# Designing an antibody Fv against a Hymenobacter tetratricopeptide repeat protein

The starting design is an antibody Fv that the model cannot place on its target with any certainty. That target is a tetratricopeptide repeat protein from Hymenobacter, or possibly one domain of it. All structures and binding outcomes here are computed, and none is measured.

Target: MPEPMSRAEHLQWAKDRALAYVDAGDLASAGASFLSDLSKHPAIKPGTVHLLYALEALSGGLNTPDKVRAFINGTN

Starting design: VH: EVQLQQSGAEIVRSGASVKLSCAASGFTSSHDYMHWVKQRPEQGLEWIGWINLGSGNKAYAPKFQGKATMTADTSSNTAYLQLSRLTSEDTAVYFCNGLPIDLEPDYIDYWGQGTTLTVSS VL: DVLMTQTPLSLPVSLGDQASISCRSSQSLELFPGINFLEWYLQKPGQSPKLLIYKASNRESGVPDRFSGSGSGTDFTLKISRVEAEDLGVYYCFQGLLLPATFGGGTKLEIK

Structure prediction before any mutation:
């Protein structure tokens, strides 16, 4: 088995997959993909990002491709 | 180092408006959120709202809609809280609380020192 | 609005006692399985609140291990295993998951 991805590699992998959904115009799948992928690496704990994603979604802050890209790319 | 520096104490007449500030330094995330919290003398904490410093997206507690207006200046990384039509019930300490988005295992929580507002008749 | 009910409102203790503070929410704070978005703050007189516990059970950096948080869904508890003088003040639970965000009413930890 190849070595597991580093935290940085996994985060970038999750971003790339989510951004592909944004590019396809599927903002709901972008969000779901991003949060699901982030929860799969032991060095990335679900937490503040999941809360902030929910708050932004409920308040209309993730309702354009540019807003979703900014959210994804700004996550560290 | 993350620091939140709030503007100085204010004494303002009933019926007027006031604009309080909270300047953030050391934040590096594009998802820097600022909460505003009110505390009347010898009372508990009340959530006013939050604002995303980067996007300007915001939400208010229903009690503060029409009373409070939150804005942000992204170039100076400063959040503002404007309170209108002041009454004695607005006399309180107002805190800002910053929460940068972070996937690290440690959660980082920063509070301003508070701004005391006194509304005089 | 999510109602956050803290008990007791006042908790007189002797130094060295164990203290236990309850927070109940009117709605579940568990957005993801096993992850509860409940925070505990301590506010000492004349100071800003300080975060003690986030996600119900995680201690913030620098918080002594005599503090522990537990609970899930709608019922949460903060425990202090051996109260010290620096622990005195008002404790608040807080949820920022459901809008509007809401604080509990506070619990004053004070010397008998």
């Amino acid at each position: 088995m190849p070595e597991p991805m580093s935290r940085a590699e996994h985060l970038q992998w999750a971003k790339d997959r989510a951004l592909a959904y944004v590019d396809a115009g599927d903002l709901a799948s972008a969000g779901a993909s991003f949060l699901s992928d982030l929860s799969k690496h032991p060095a990335i704990k679900p937490g503040t990002v999941h809360l902030l994603y929910a708050l932004e979604a409920l308040s209309g802050g993730l309702n354009t491709p540019d807003k979703v890209r900014a959210f994804i790319n700004g996550t560290n | 180092e993350v620091q939140l520096q709030q503007s100085g104490a204010e004494i303002v007449r009933s019926g007027a408006s006031v604009k309080l500030s909270c300047a953030a330094s050391g934040f590096t995330s594009s998802h820097d959120y600022m909460h505003w919290v009110k505390q009347r003398p010898e009372q508990g904490l009340e959530w006013i709202g939050w604002i995303n410093l980067g996007s300007g997206n915001k939400a208010y507690a229903p009690k503060f809609q029409g009373k409070a207006t939150m804005t942000a200046d992204t170039s100076s990384n400063t959040a503002y809280l404007q309170l209108s039509r002041l009454t004695s019930e607005d006399t309180a300490v107002y805190f800002c609380n910053g929460l940068p988005i972070d996937l690290e295992p440690d959660y980082i929580d920063y509070w301003g020192q508070g701004t005391t507002l006194t509304v005089s008749s | 609005d999510v109602l956050m009910t803290q008990t007791p409102l006042s908790l007189p203790v002797s130094l060295g006692d164990q203290a236990s503070i309850s927070c109940r929410s009117s709605q579940s704070l568990e957005l993801f399985p096993g992850i509860n978005f409940l925070e505990w703050y301590l506010q000492k007189p004349g100071q800003s609140p300080k975060l003690l516990i986030y996600k119900a059970s995680n201690r913030e950096s620098g918080v002594p291990d005599r503090f522990s948080g537990s609970g899930s869904g709608t019922d949460f508890t903060l425990k202090i295993s051996r109260v010290e003088a620096e622990d005195l003040g008002v404790y608040y639970c807080f949820q920022g998951l459901l809008l509007p965000a809401t604080f509990g009413g506070g619990t004053k930890l004070e010397i008998k």

H: and L: mark the antibody's heavy and light chains, each numbered sequentially, and unprefixed residues belong to the target. Each mutant is built on and compared with the parent, the best design so far.

## 1. H:S29F and H:I101L

These positions lie in CDR-H1 and CDR-H3, and without a reliable pose neither has known contacts. The two substitutions increase the binder's predicted affinity, and this mutant becomes the parent.

H:L101 rests against V49, L52, F71, G74 and T75, while H:F29 finds no consistent partner. Leucine plausibly suits this largely nonpolar patch, though the two changes cannot be separated.

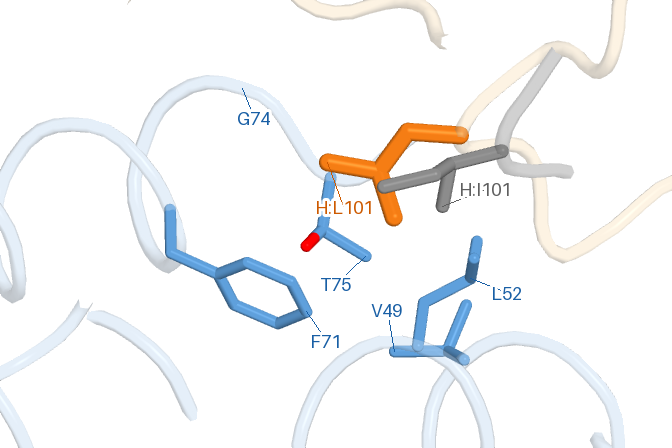
H:I101L beside V49, L52, F71, G74 and T75, with the old side chain gray, the new one orange and target residues blue. Each close-up shows one of several predicted models, with close polar atoms joined by dashes; the discussion ignores those that don't recur across predictions.

## 2. H:H31N and H:L103F

H:H31 touches G74. H:L103 nestles among L11, L38, I44, V49, T75 and N76, and its backbone hydrogen-bonds to that of N76. With the parent as the baseline, the pair sharply lowers predicted affinity.

The model no longer settles on a pose. A rigid aromatic ring may overfill the leucine's pocket, although losing the histidine could also matter.

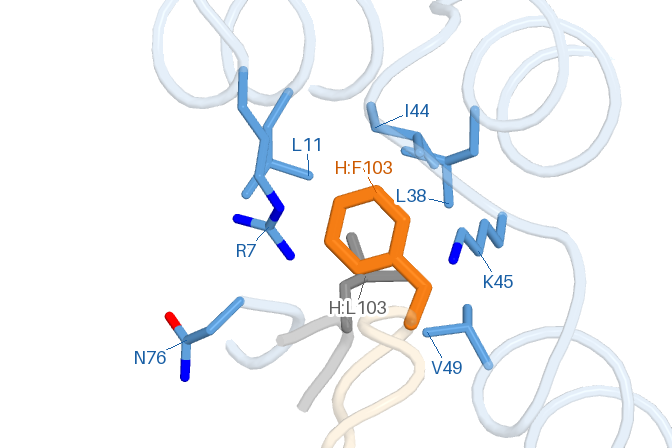
H:L103F with L11, L38, I44, V49 and N76.

## 3. L:F32Y and L:N36S

In CDR-L1, L:F32 leans on H50, while L:N36 has no regular target contact. Predicted binding improves over the parent, and both substitutions are kept.

L:Y32 reaches P46 as well as H50, and L:S36 stays clear. Elsewhere, H:D102 gains a salt bridge with R7 and contact with N76. Tyrosine preserves the ring and adds a hydroxyl, which may suit this partly polar surface.

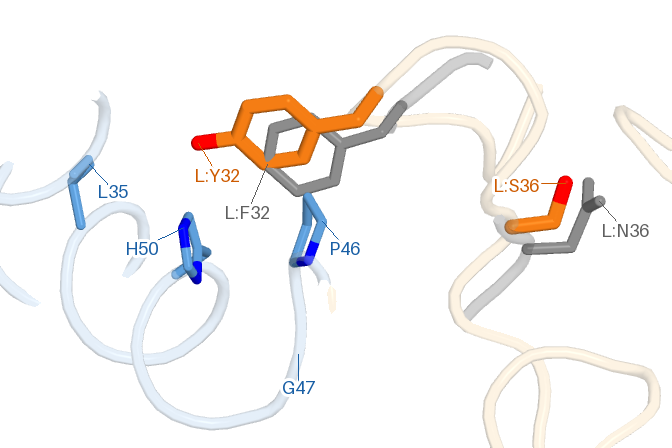
L:F32Y and L:N36S, with L35, P46, G47 and H50.

## 4. H:Y33L, H:L99M and L:Y32H

H:Y33 lies against L52 and E56 and hydrogen-bonds to the latter. H:L99 touches T48 and L52, and L:Y32 touches P46 and H50. The predicted consequence is weakened binding.

H:L33 keeps only L52, L:H32 keeps only H50, and H:M99 disengages. H:L101 also loses F71, G74 and T75. Leucine cannot replace tyrosine's hydrogen bond, probably one of several costs.

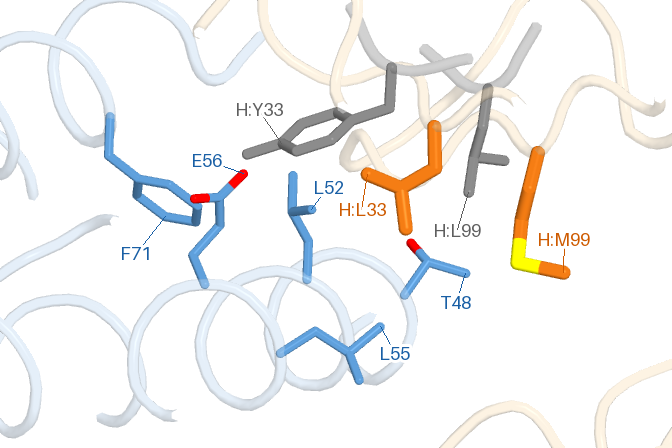
H:Y33L and H:L99M, with T48, L52, L55 and E56.

## 5. H:D102S and H:L103N

H:D102 pairs with R7 and touches N76, while H:L103 fills the pocket lined by L11, L38, I44 and V49. The computed outcome of changing both is a decline in binding.

The pose shifts, with new contacts at L51, L55 and S59. H:S102 makes a backbone hydrogen bond to N76, but H:N103 merely grazes that residue. Asparagine is near leucine in size, so its polarity is the likelier mismatch, compounded by the lost salt bridge.

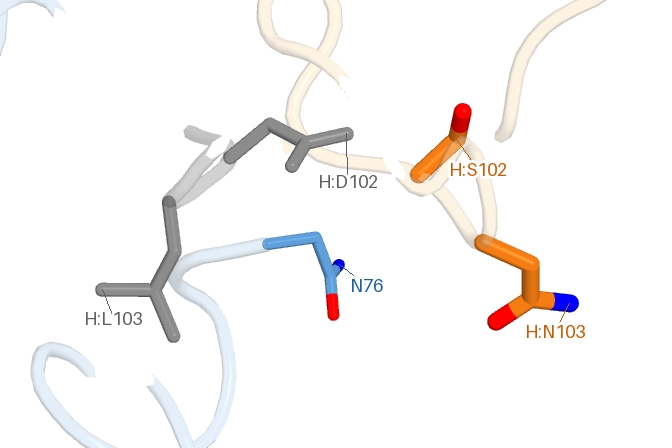
H:L103N and H:D102S near N76, with the old binder overlaid on the new pose.

## 6. H:D102S and H:E104D

Both original residues form salt bridges with R7, and H:D102 also touches N76. With these substitutions, the modelled interaction is severely undermined.

Both bridges vanish and the binder moves, losing contacts with L52, S59 and G74 despite some gains elsewhere. Serine has no charge, and aspartate is one carbon shorter than glutamate, so reach probably matters as well as charge.

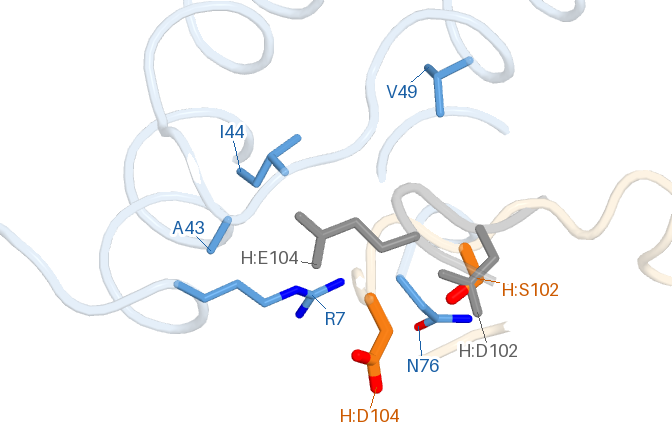
H:D102S and H:E104D, with R7, I44 and N76.

## 7. H:P100I, H:P105L and L:P33K

Of these three loop prolines, H:P100 brushes T48 and L52, and the others make no lasting contact. Replacing them increases predicted affinity, giving a new parent.

None of the new residues holds the target, but the pose changes. H:S30 hydrogen-bonds to the G74 backbone, and H:H31 trades G74 for L52 and F71. Direct contacts do not explain the gain; removing proline's backbone constraint may let the loops settle differently.

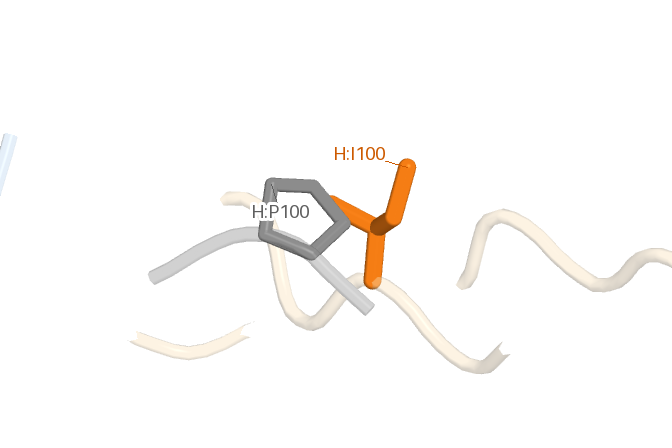
H:P100I, with no target residue close enough to draw.

## 8. H:D32F and H:Y107R

H:D32 has no stable target contact, and H:Y107 only skims L51. Relative to the parent, the pair raises predicted affinity and is carried forward.

H:R107 lies against T48, while H:F32 remains uninvolved. H:F29 gains a backbone hydrogen bond to N76, and H:S30 switches its bond from the G74 backbone to that of N76. The benefit may therefore be partly indirect, through the seating of CDR-H1.

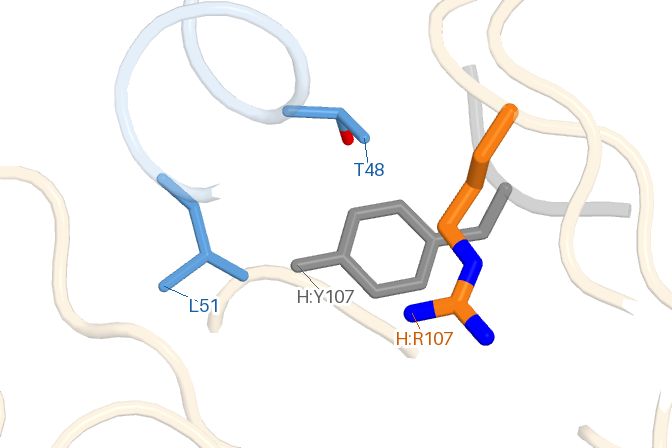
H:Y107R with T48 and L51.

## 9. H:S30K, H:N57H and L:Y32F

All three original residues now make hydrogen bonds: H:S30 to the N76 backbone, H:N57 to E56, and L:Y32 to S39 and H50. Predicted binding deteriorates versus the parent.

H:K30 touches G74, H:H57 touches G60 and G61, and L:F32 touches G47 and H50, but none keeps those bonds. Simple contact seems a poor substitute for well-placed polar groups.

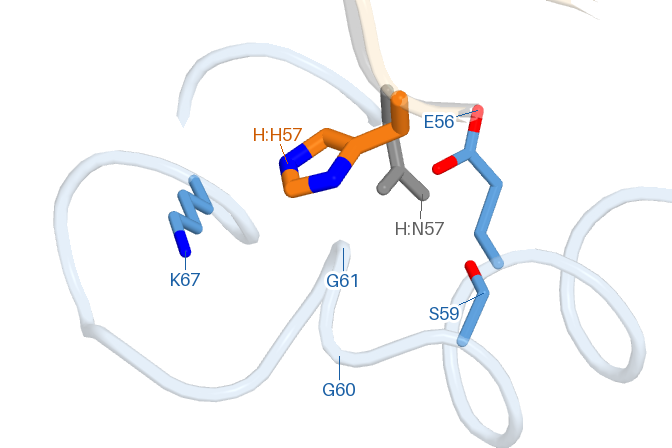
H:N57H with E56, S59, G60 and G61.

## 10. H:H31Y and H:N57S

H:H31 sits against F71, G74 and T75, hydrogen-bonding to T75 and the F71 backbone. H:N57 bonds to E56 and touches G61. The expected consequence is greatly weakened binding.

H:Y31 gains A70 but gives up T75, and H:S57 keeps E56 but loses G61. H:F29 and H:S30 both release N76, suggesting that the bulkier ring displaces its own loop.

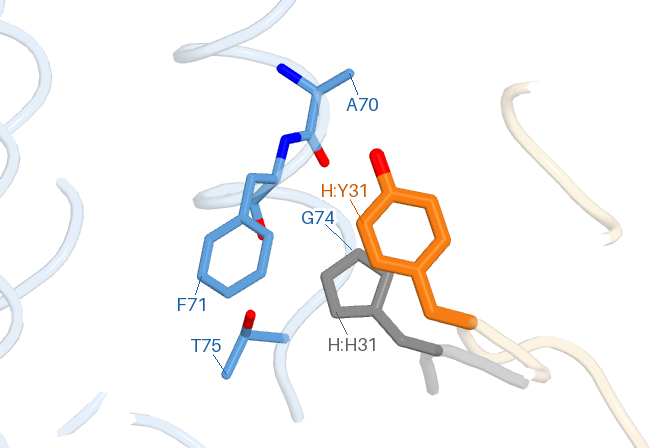
H:H31Y with A70, F71, G74 and T75.

## 11. H:L99R and L:Y32R

H:L99 lightly touches T48 and L52, while L:Y32 hydrogen-bonds to S39 and H50. Both become arginine, and the predicted outcome is a steep decline in binding.

H:R99 finds no partner, and L:R32 touches H50 without either bond. Arginine can donate hydrogen bonds, but apparently not with tyrosine's geometry. A charge near the nonpolar L52 may add to the cost.

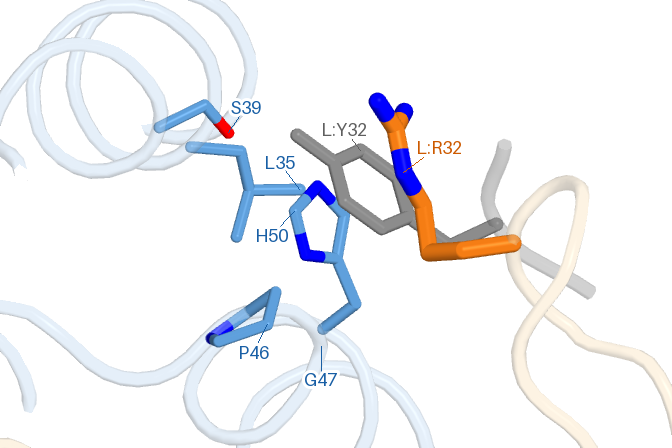
L:Y32R with S39, P46, G47 and H50.

## 12. H:L99V and H:D106S

H:L99 is marginal to the interface, whereas H:D106 lies against K45 and T48 and hydrogen-bonds to both the side chain and backbone of T48. Owing to these substitutions, the computed interaction is undermined.

H:V99 loses contact, H:S106 only brushes K45 and T48, and H:F29 and H:S30 release N76. Serine probably cannot reproduce the carboxylate's two-point hold.

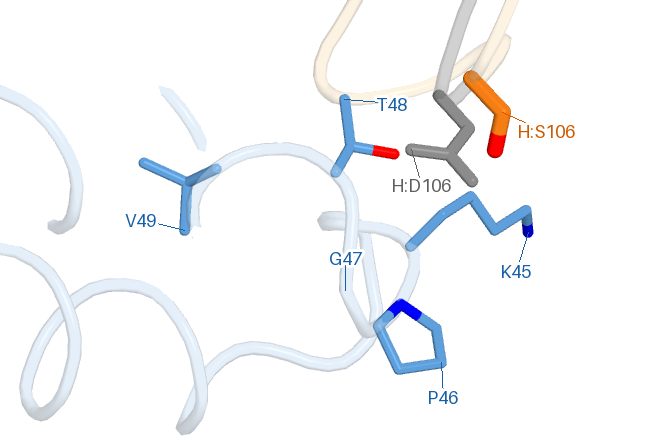
H:D106S with K45, P46, G47, T48 and V49.

## 13. H:Y33R and H:D106F

H:Y33 touches L52 and hydrogen-bonds to E56, and H:D106 grips T48. Together the changes greatly decrease predicted affinity.

H:R33 forms a salt bridge with E56 and hydrogen bonds to S59 and the L55 backbone, but it leaves L52. H:F106, whose ring cannot replace aspartate's bonds, detaches. An attractive new salt bridge evidently need not outweigh losses elsewhere.

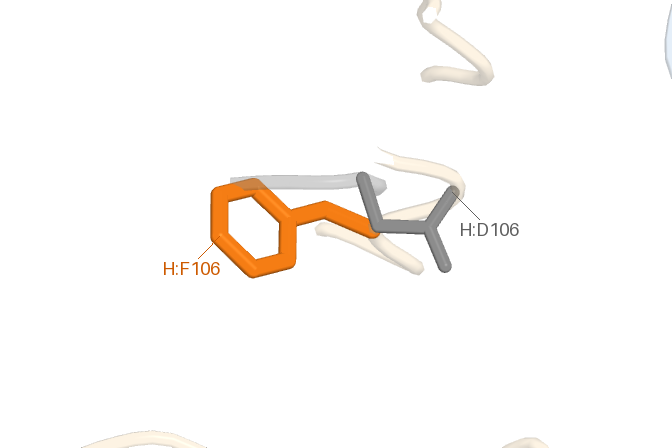
H:D106F, with the old binder overlaid on the new pose and no target residue near enough to draw.

## 14. H:S30T, H:E104W and H:D106N

H:S30 bonds to N76, H:E104 pairs with R7, and H:D106 holds K45 and T48. Against the parent, this combination lowers predicted affinity.

H:W104 spreads across R7, H41, A43 and I44 but cannot form the salt bridge. H:T30 disengages and H:N106 scarcely reaches K45. Even asparagine fails to keep the T48 bonds, suggesting that aspartate's charge matters.

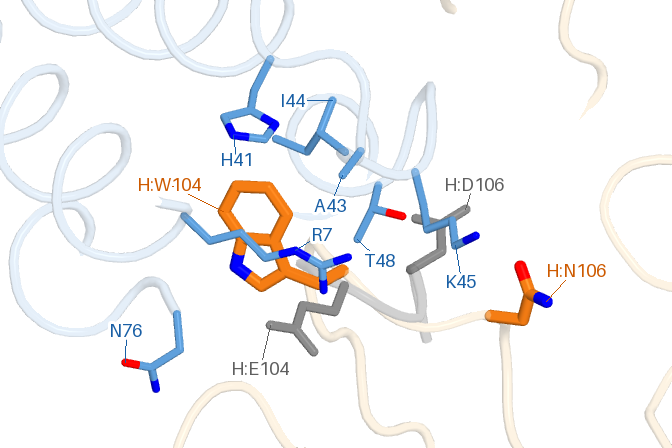
H:E104W and H:D106N, with R7, H41, A43, I44, K45 and T48.

## 15. H:N52D and H:K58L

In CDR-H2, H:N52 hydrogen-bonds to E56, and H:K58 grazes S59. Modelled binding deteriorates sharply versus the parent.

No dependable pose remains. Aspartate replaces a hydrogen-bond donor with a negative charge facing E56, so repulsion is a likely cause, perhaps worsened by removing the lysine's positive charge.

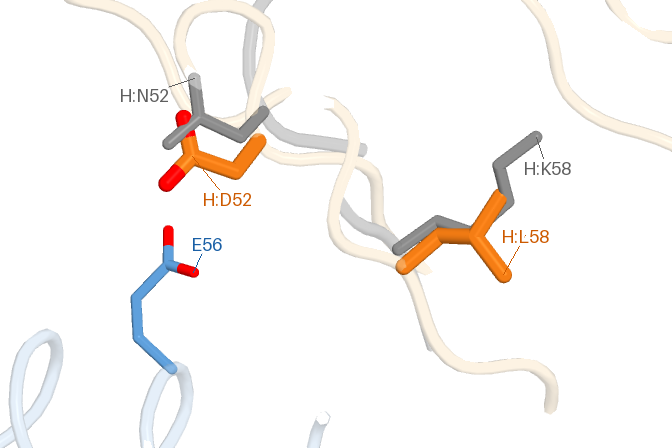
H:N52D and H:K58L near E56, with the mutant overlaid on the parent's pose.

## 16. H:L101I and H:L105P

Both positions return to their starting residues. H:L101 currently rests on T48, V49 and L52, and H:L105 brushes K45. The predicted consequence is much weaker binding.

H:I101 touches the same three residues and H:P105 touches none consistently, while H:F29 and H:S30 lose N76. The local contacts hardly explain so large a drop. Isoleucine's branching near the backbone or proline's rigidity may reshape CDR-H3.

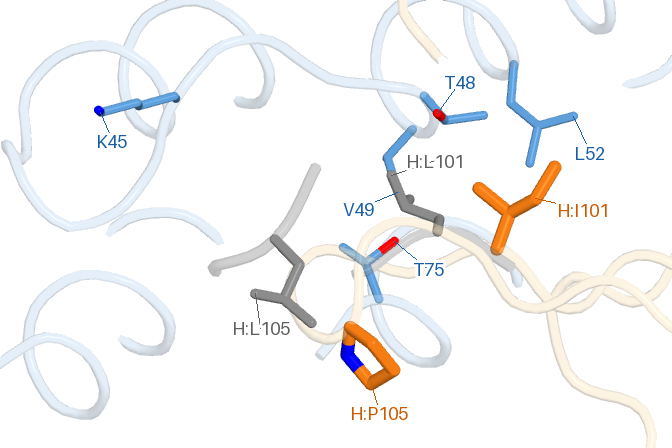
H:L101I and H:L105P, with K45, T48, V49 and L52.

## 17. H:W50S, H:D102E and L:F37Y

H:W50 covers L55 and S59, H:D102 now only skims N76, and L:F37 lies against G47 and L51. The computed outcome is a large decline in binding.

The pose shifts, H:S50 and H:E102 make no firm contact, and L:Y37 just grazes G47 and H50. Removing tryptophan's broad face probably leaves a gap, and the added hydroxyl may fit poorly near L51.

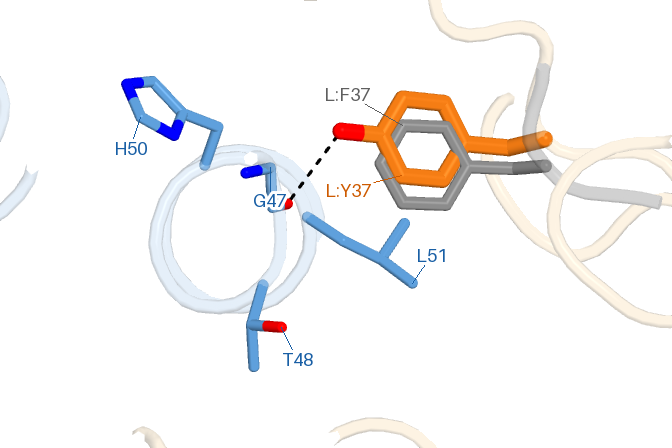
L:F37Y with G47, T48, H50 and L51.

## 18. H:L103E and L:F37L

H:L103 occupies its hydrophobic pocket and makes backbone-to-backbone hydrogen bonds with K45 and N76. L:F37 covers G47 and L51. With both replaced, the predicted interaction is severely undermined.

The model cannot place this mutant reliably. Burying a carboxylate among nonpolar side chains should be costly, and the smaller L:L37 may contribute.

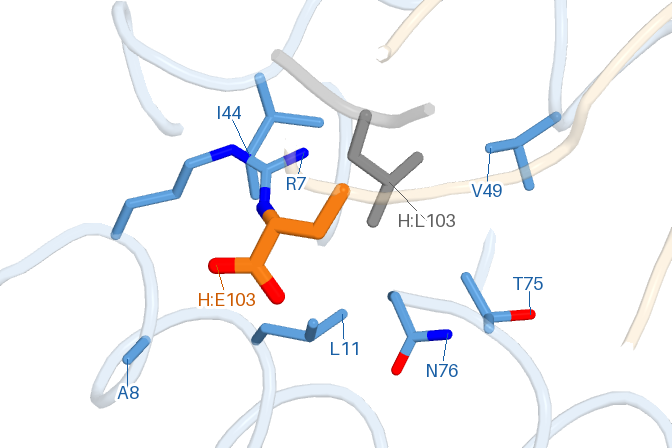
H:L103E with L11, I44, V49, T75 and N76.

## What this target wants

The best design is mutant 8, which has a confidently modelled interface and far better predicted binding than the start. It carries H:S29F, H:D32F, H:P100I, H:I101L, H:P105L, H:Y107R, L:F32Y, L:P33K and L:N36S.

Final design: VH: EVQLQQSGAEIVRSGASVKLSCAASGFTFSHFYMHWVKQRPEQGLEWIGWINLGSGNKAYAPKFQGKATMTADTSSNTAYLQLSRLTSEDTAVYFCNGLILDLELDRIDYWGQGTTLTVSS VL: DVLMTQTPLSLPVSLGDQASISCRSSQSLELYKGISFLEWYLQKPGQSPKLLIYKASNRESGVPDRFSGSGSGTDFTLKISRVEAEDLGVYYCFQGLLLPATFGGGTKLEIK

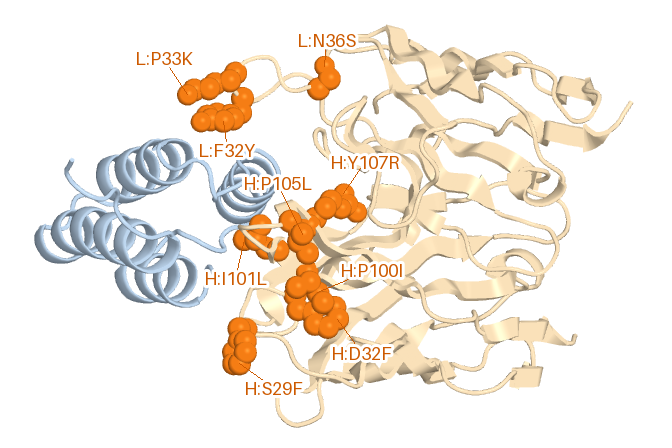
The whole final complex, target pale blue and binder pale orange, with side chains that differ from the start as orange spheres.

Every mutant combines substitutions, so preferences at single positions remain inferences. The predictions favor a nonpolar center, with H:L103 in the pocket formed by L11, L38, I44 and V49, and H:L101 against T48, V49 and L52. Aromatic H:W50 and L:F37 cover L55 and L51, helped by L:L99 and L:L97.

Around that center, they favor precisely placed polar groups. Acidic H:E104 pairs with R7, and H:D106 holds T48. Neutral donors H:Y33, H:N52 and H:N57 surround E56, while L:Y32 bonds to S39 and H50. H:H31, a small H:S30 and the H:F29 backbone secure the stretch from F71 to N76.

The predictions argue against aromatic, polar or charged residues at H:103, an acid facing E56, and a return to proline at H:105 together with isoleucine at H:101. They also disfavor giving up established hydrogen bonds for extra surface contact, and changes that loosen CDR-H1 from N76, a recurring feature of mutants with weaker predicted binding.